# Designing a minibinder for a TIGR00725 family protein

The target is a bacterial TIGR00725 family protein.

Target sequence: MPNVARRKWKIGVMGSASGPTIRDPRARRLAFDLGRAIAGAGCICVTGACPGLPDRAAAGARRAGGFVFGVSPAFSLREHLEIYGSPVSQYDMLLFSGMGLMERDIVNIRSADGIVVVGGGMGTLNEFTVAFEEQKPVGVLTGTGGISDHVEEILAFCRRSAPPDRLLLDSDPRRLVRRLLAVVRRFSPPVRESDIGGEKEESLRMRFEAKSRLQQRRHKQRVGRTTERESR

Starting binder: MSDILNAASKALSSAFSSLDPDDRPDHIDIIELEDGDLMFVLYNKNGRALDSVVIRKAREAEVIVLRNGEPPPNERFVS

Predicted structure:
């Protein structure tokens, strides 16, 4: 079967969840515009489902009609809301990982096809470090304060050089997303047929066919008798 | 979140919370299938696909959980 499935590119947004940066109007506008740019490029916006600048990016992506996915440290919606004080309103889907803050970050970063860093303190530096060491394509939205304005200094101190085709610094959210996606497309593996398998595809096809027959029966006449299972 | 997406969140979270030490989920991919359905695939650290959750976009939204390593009942799936 020709491969008709395609990967939806996931752009993770990592950034300040607390502190003064999350109230800075400029950083908030840039994060919101970043989210709009992610959605506008046809990408899924992924965050750690935390408050602050990542939630602003989620809001921007949602405003632009994009799909917003969050990976929560909590085991459940109740824990997410009550223990972590984390938002829900911008998300189309939340994964309740139950891993806690830092372990969740590793899964979130590994799941993203590219990462954008905004603002940031120690937690964001940790996320940047994980993304860098995992060799993820990383964009840094400069002008947002915090570690985002000091990434090259941090790397120089650590005697590391930025691979120019995997670490991108830009103050313009739309341009940054365009440049990052070009890198993402070069380094992303193809969708494997085993991941979508013949059995999985056939199961989906069978359920589609059964549903269509039920709808056809309803259009033709009022149903007084059973809806039969579709079988081959 | 809509009722369908809330159900999808619960299904994916339940699959993720099944913590087999030998097959812990390491990362998630999202694959757009024919007709715009989204398939969330859990992977272990070696890149082997684990459970998946499918959100139907082209028809009435529906959540389907596909269990790798445990074949579905024959009457429901043709192999």
């Amino acid at each position: 079967m020709p491969n008709v499935a395609r990967r939806k590119w996931k752009i993770g947004v990592m950034g300040s969840a607390s502190g003064p940066t999350i109230r800075d109007p400029r950083a908030r506008r840039l994060a919101f515009d970043l989210g709009r740019a992610i959605a506008g490029a046809g990408c899924i916006c992924v965050t750690g489902a935390c408050p602050g600048l990542p939630d602003r990016a989620a809001a921007g992506a949602r405003r632009a009609g994009g799909f917003v996915f969050g990976v929560s440290p909590a085991f459940s919606l109740r824990e997410h809301l009550e223990i972590y004080g984390s938002p829900v309103s911008q998300y189309d889907m939340l994964l309740f990982s139950g891993m806690g803050l830092m372990e969740r970050d590793i899964v979130n970063i590994r799941s993203a096809d590219g990462i954008v860093v905004v603002g940031g303190g120690m937690g964001t530096l940790n996320e940047f470090t994980v993304a860098f060491e995992e060799q993820k394509p990383v964009g840094v939205l400069t002008g947002t304060g915090g570690i985002s304005d000091h990434v090259e200094e941090i790397l120089a101190f650590c005697r590391r050089s930025a691979p120019p085709d995997r670490l991108l610094l830009d103050s313009d959210p739309r341009r940054l997303v365009r440049r990052l996606l070009a890198v993402v497309r070069r380094f992303s593996p193809p969708v494997r047929e085993s991941d979508i398998g013949g059995e999985k595809e056939e199961s989906l096809r069978m359920r589609f066919e059964a549903k269509s027959r039920l709808q056809q029966r309803r259009h033709k006449q009022r149903v007084g008798r059973t809806t039969e299972r579709e079988s081959r | 979140m809509s009722d369908i997406l809330n159900a999808a969140s619960k299904a994916l979270s339940s699959a993720f919370s099944s913590l087999d030490p030998d097959d812990r989920p390491d990362h998630i991919d999202i694959i757009e299938l024919e007709d715009g359905d989204l398939m969330f695939v859990l992977y272990n650290k070696n890149g082997r696909a684990l459970d998946s959750v499918v959100i139907r976009k082209a028809r009435e939204a529906e959540v389907i959980v596909l269990r790798n390593g445990e074949p579905p009942p024959n009457e429901r799936f043709v192999s």

Every structure and binding outcome here is predicted by computation rather than measured.

## The N-terminal loop and first strand

Is I4L+L5N+I28V predicted to improve binding, or be a liability? In the binder's N-terminal loop, I4 has no stable contact and L5 touches target D92. First-strand I28 meets target F69 and hydrogen-bonds through its backbone to S111.

Result: Predicted binding improves, making this the running best. L4 nestles against target L77, Y91, M93 and L94, N5 forms a backbone hydrogen bond with target D92, and V28 retains its predecessor's contacts. Better loop anchoring may explain the gain, though no mutation is tested alone.

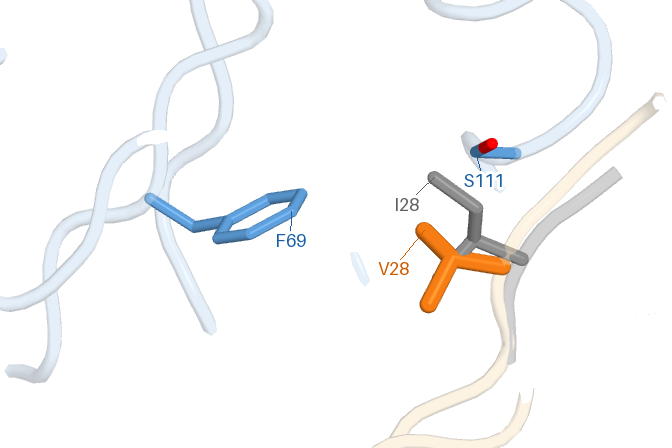
I28V near target F69 and S111, with the old binder overlaid on the new pose, the old side chain gray, the new orange and target residues blue. Each close-up shows one of several predicted models, with close polar atoms joined by dashes; the text goes by what most predictions agree on, which may be fewer bonds.

Does E32P favour or disfavour predicted binding? The binder's first-strand E32 rests against target K8 and holds R6 through a backbone hydrogen bond and a salt bridge.

Result: It disfavours it. P32 touches target R7 and K8, but both links to R6 vanish, as does binder I30's backbone bond to K8. Proline's lack of an amide hydrogen and a charge probably explains the decline.

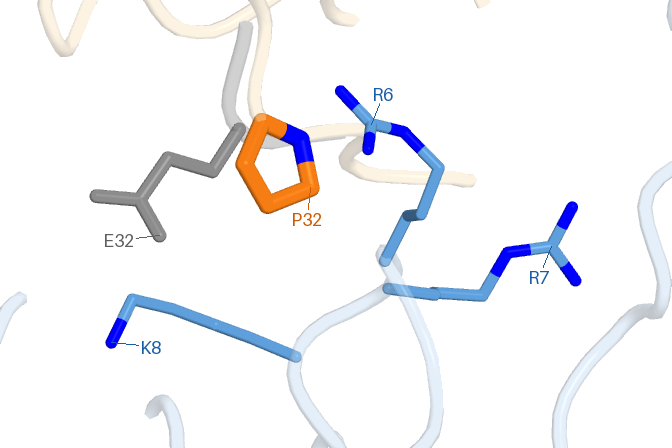
E32P beside target R6, R7 and K8.

Would V28S+I31W+E62A help or hurt the modelled interaction? Binder V28 contacts target F69 and S111, its strand neighbour I31 touches target A5, and loop residue E62 has no regular partner.

Result: It hurts. S28 hydrogen-bonds to target K10 and S111 but leaves F69, while W31 spreads across target residues including R6, V191 and I196. Lost hydrophobic packing or tryptophan's bulk could be responsible.

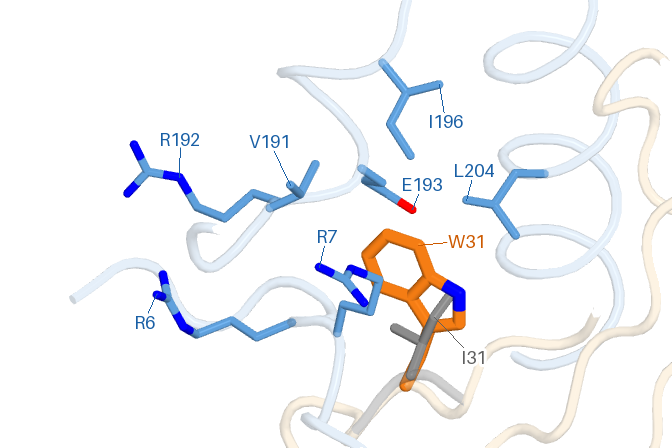
I31W among target R6, R7, V191, I196 and L204.

## The second strand and later loops

How does Y43M affect predicted binding? In the running best, second-strand Y43 makes no lasting target contact.

Result: Predicted binding is enhanced, and Y43M is carried forward. The pose shifts, but M43 also lacks a stable partner, so contacts leave the gain unexplained.

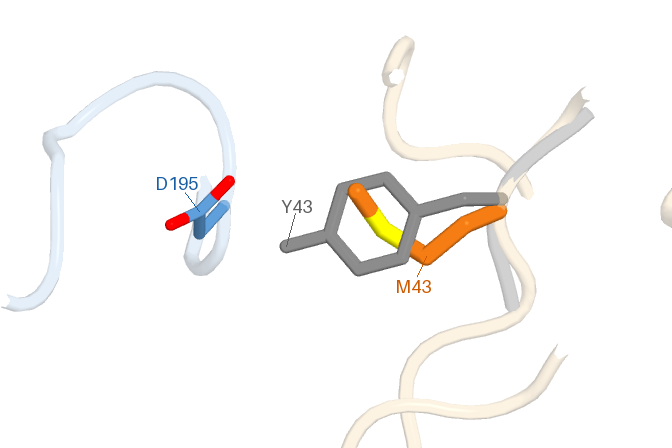
Y43M near target D195, with the old binder overlaid on the new pose.

Is A61P a predicted improvement or a liability? A61 sits in a binder loop without consistently touching the target.

Result: Neither; it is about neutral and is not kept. P61 likewise has no steady partner, which may explain the tolerance.

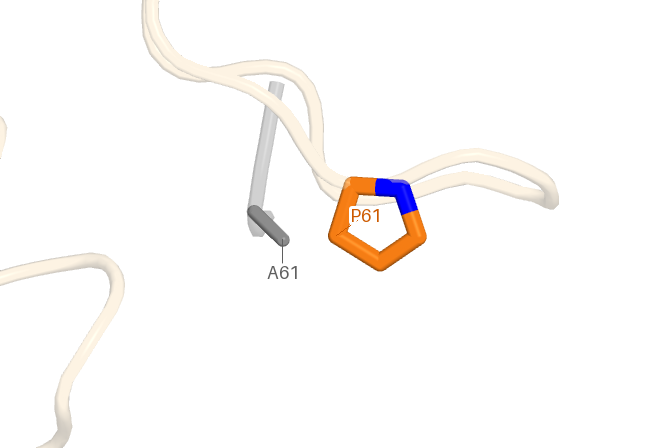
A61P, with no target residue close enough to show.

Does the model favour or disfavour M39F+R76A? Neither the binder's second-strand M39 nor its loop residue R76 currently holds a target contact.

Result: It disfavours this candidate. F39 reaches target L204 and A76 remains unengaged, so the contacts offer no clear cause.

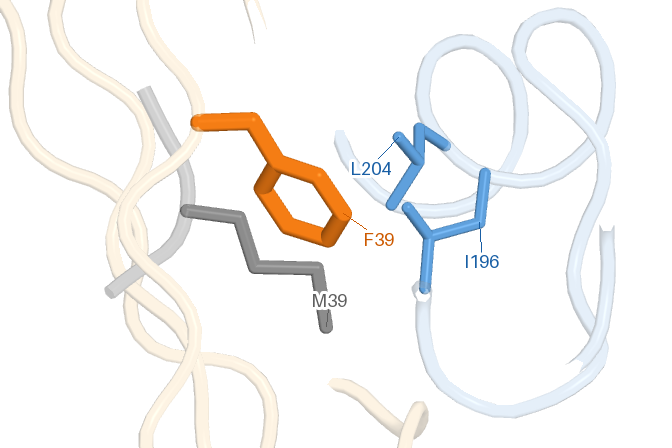
M39F beside target I196 and L204.

## The helix, first strand and surrounding positions

Would S9W+I31L+V53M help or hurt predicted binding? The binder's helical S9 touches target L94 and hydrogen-bonds to its backbone. Binder I31 now meets target I196, while third-strand V53 has no stable partner.

Result: It hurts greatly. W9 contacts target F96, L31 target A5, and M53 target M93. The L94 hydrogen bond disappears and the binder's N-terminal loop loses contacts. Bulk at position 9 is a plausible cause, though not an isolated one.

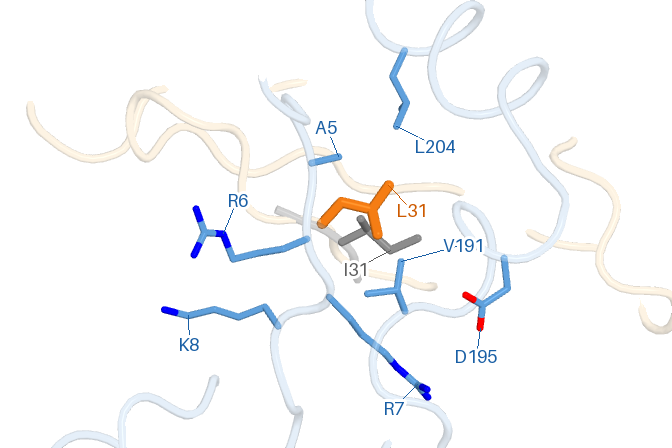
I31L near target A5, R6, R7, K8 and V191.

What is the predicted consequence of I31V+A61P+E75D? Binder I31 lies against target I196; in the binder's loops, A61 is unengaged and E75 grazes target K211.

Result: Predicted binding is essentially unaltered despite a different pose, and the running best stands. V31 meets target A5 and D75 brushes target N3. A smaller branched side chain seems acceptable at position 31.

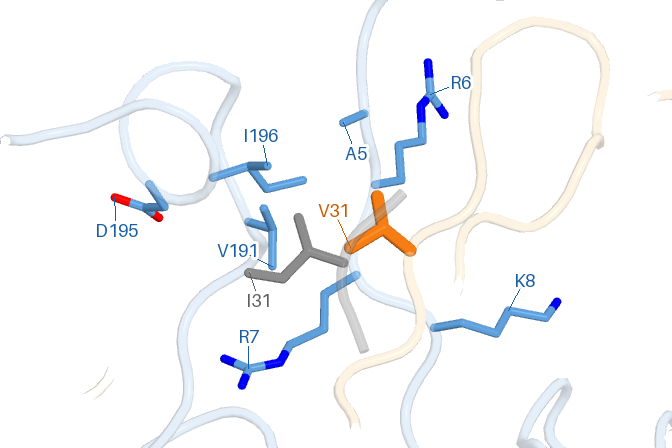
I31V near target A5, V191, D195 and I196.

Does E32K improve modelled binding, or is it a liability? Binder E32 pairs with target R6 through both backbone and charge, and leans on K8.

Result: It is a severe liability. K32 preserves the backbone bond but loses the salt bridge, and binder D29 loses its bridge to target R7. Together with E32P, this suggests that the positively charged target segment needs an acidic partner.

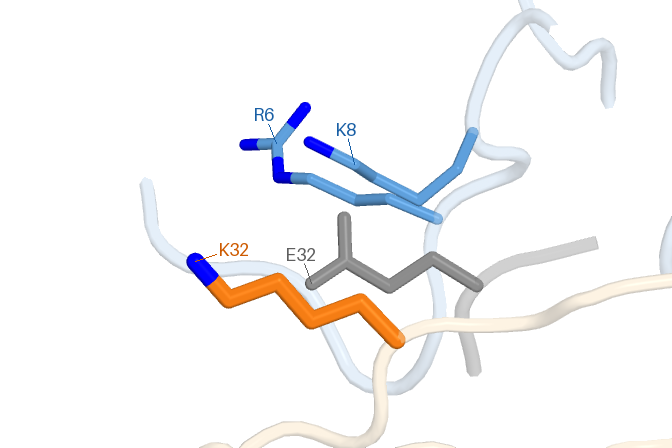
E32K beside target R6 and K8.

Does S9L+S13A favour or disfavour predicted binding? These serines of the binder's helix hydrogen-bond to the target backbone at L94 and F96, respectively.

Result: It strongly disfavours it. No reliable pose emerges, so new contacts cannot be assigned. Removing both hydroxyls may leave the helix unanchored.

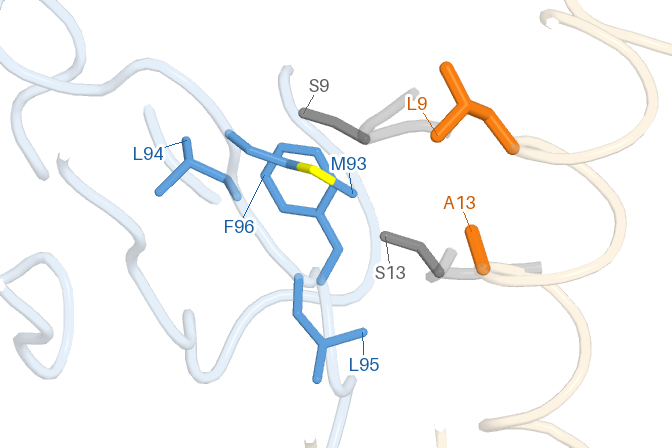
S9L+S13A overlaid on the earlier design's pose, beside target M93, L94, L95 and F96.

Would S2L+D3V+I30Y help or hurt the computed interaction? In the binder's N-terminal loop, S2 skims target V88 and S89, and D3 forms a salt bridge with target R62. First-strand I30 bonds to target K8's backbone and sits against K10 and I44.

Result: It hurts considerably. L2 has no stable contact, V3 only brushes target R62 and Y91, and Y30 touches target K8, K10 and I44 without the backbone bond. Losing both the salt bridge and that bond probably contributes.

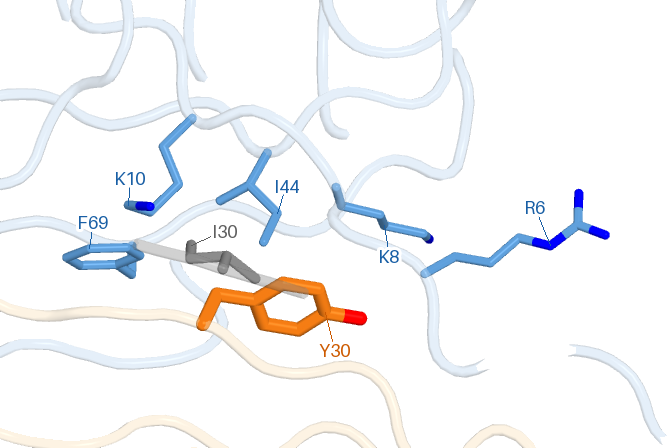
I30Y among target R6, K8, K10, I44 and F69.

## Across the sheet and back to the helix

How does P25A+I64M change predicted binding? Binder loop residue P25 has no regular partner, while fourth-strand I64 rests on target F208.

Result: Predicted binding is enhanced, and both mutations join the running best. A25 stays unengaged, while M64 spans target R207 and F208. Binder D26 gains packing against target R110, and binder G47 a backbone hydrogen bond to target R192. Methionine's reach or a freer loop could account for the gain.

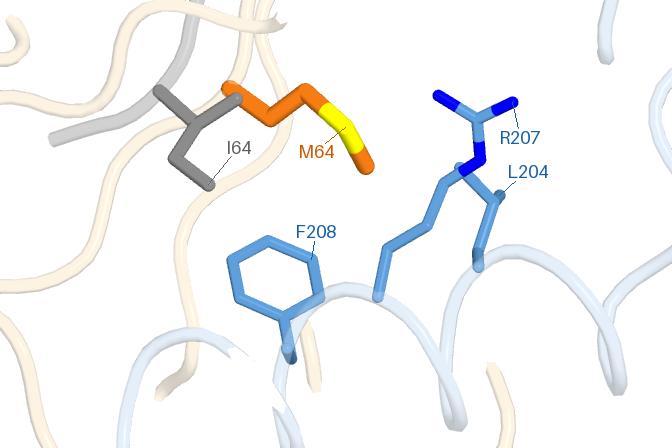
I64M beside target L204, R207 and F208.

Is D26Q+E75Y expected to improve binding, or be a liability? The binder's first-strand D26 forms a salt bridge with target R110, while loop residue E75 just reaches target R207.

Result: It is a predicted liability. Q26 hydrogen-bonds to target R110, and Y75 touches target A5. Trading a charge pair for a neutral bond may be costly, though Y75 could share the blame.

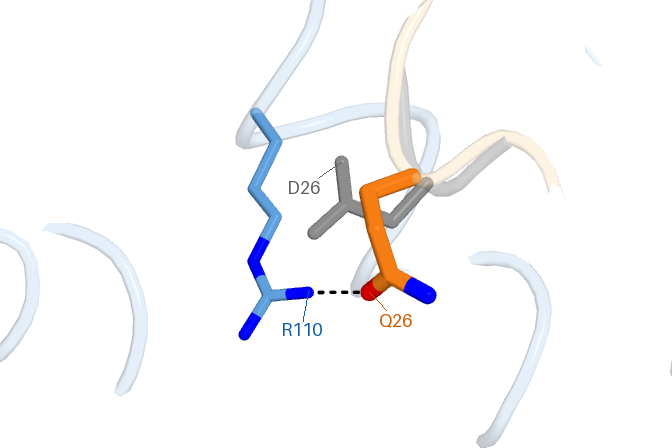
D26Q beside target R110, with the old binder overlaid on the new pose.

Does the model favour or disfavour I31V+I55L+E70K? Binder I31 contacts target A5, V191, D195 and I196, third-strand I55 meets target F67, and loop residue E70 has no steady partner.

Result: Neither, it seems, so the running best stands. V31 retains target I196, L55 retains target F67, and K70 remains unengaged. The conservative hydrophobic swaps apparently preserve enough packing.

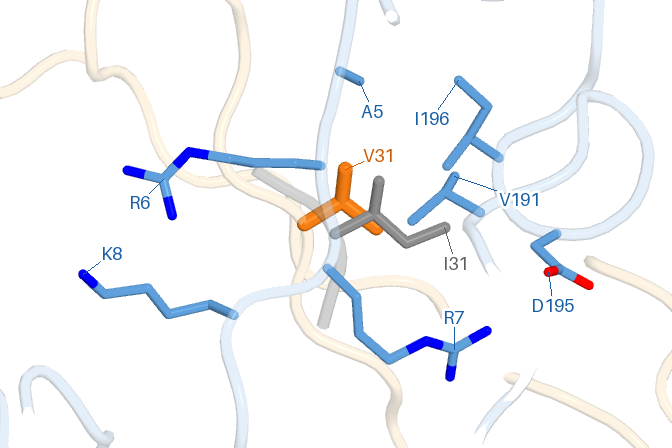
I31V among target A5, V191, D195 and I196.

Would M39K help or hurt predicted binding? The binder's second-strand M39 now lies against target I196.

Result: Neither, really, and it is not kept. K39 hydrogen-bonds to the target backbone at D195 and I196, perhaps offsetting the lost packing.

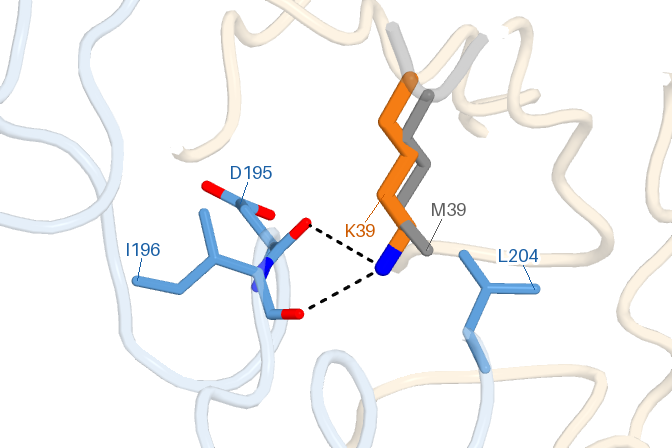
M39K near target D195, I196 and L204.

What does S9I do to predicted binding? The binder's helical S9 touches target L94 and hydrogen-bonds to its backbone.

Result: Predicted binding is reduced. I9 presses against target M93, L94 and F96, but the hydrogen bond disappears and binder D3 and L4 lose contacts. Every candidate replacing S9 fares worse, suggesting that a small hydroxyl suits this spot better than hydrophobic bulk.

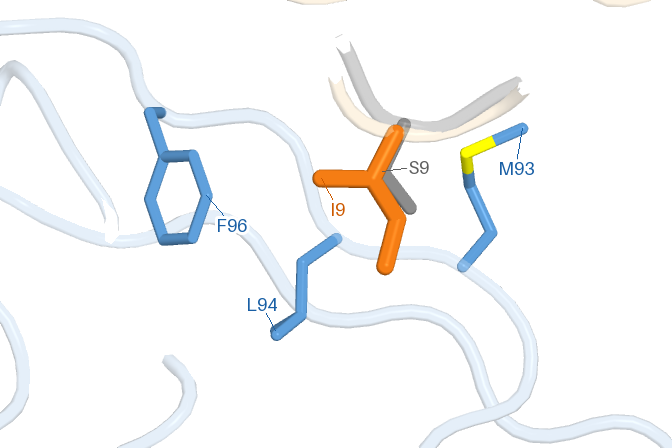
S9I beside target M93, L94 and F96, with the old binder overlaid on the new pose.

## The whole interface

The overall best carries I4L+L5N+P25A+I28V+Y43M+I64M. It is predicted to bind far better than the starting design, with a confidently modelled interface.

Final binder: MSDLNNAASKALSSAFSSLDPDDRADHVDIIELEDGDLMFVLMNKNGRALDSVVIRKAREAEVMVLRNGEPPPNERFVS

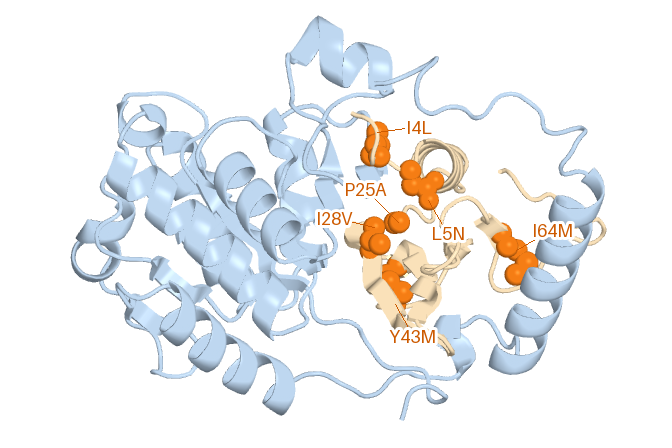
The final complex, with the target pale blue, the binder pale orange and side chains that differ from the start as orange spheres.

The predictions favour a binder strand that pairs with the target backbone at R6 and K8, with acidic D26, D29 and E32 facing target R110, R7 and K10, and R6, respectively. Between those acids, moderately sized hydrophobic side chains suit positions 28, 30 and 31.

On the binder's helix, they favour serines at 9 and 13 that bond to the target backbone. Hydrophobic binder residues L4, L12, F16 and F40 cover the target patch around F69, M93 and L95, while binder N5 and M64 engage target D92 and the R207–F208 pair, respectively.

The predictions argue against bulk at binder position 9 and proline or lysine at 32. Less certainly, because these mutations come in combinations, they discourage large aromatics at 30 or 31 and removing the acids at 3 or 26.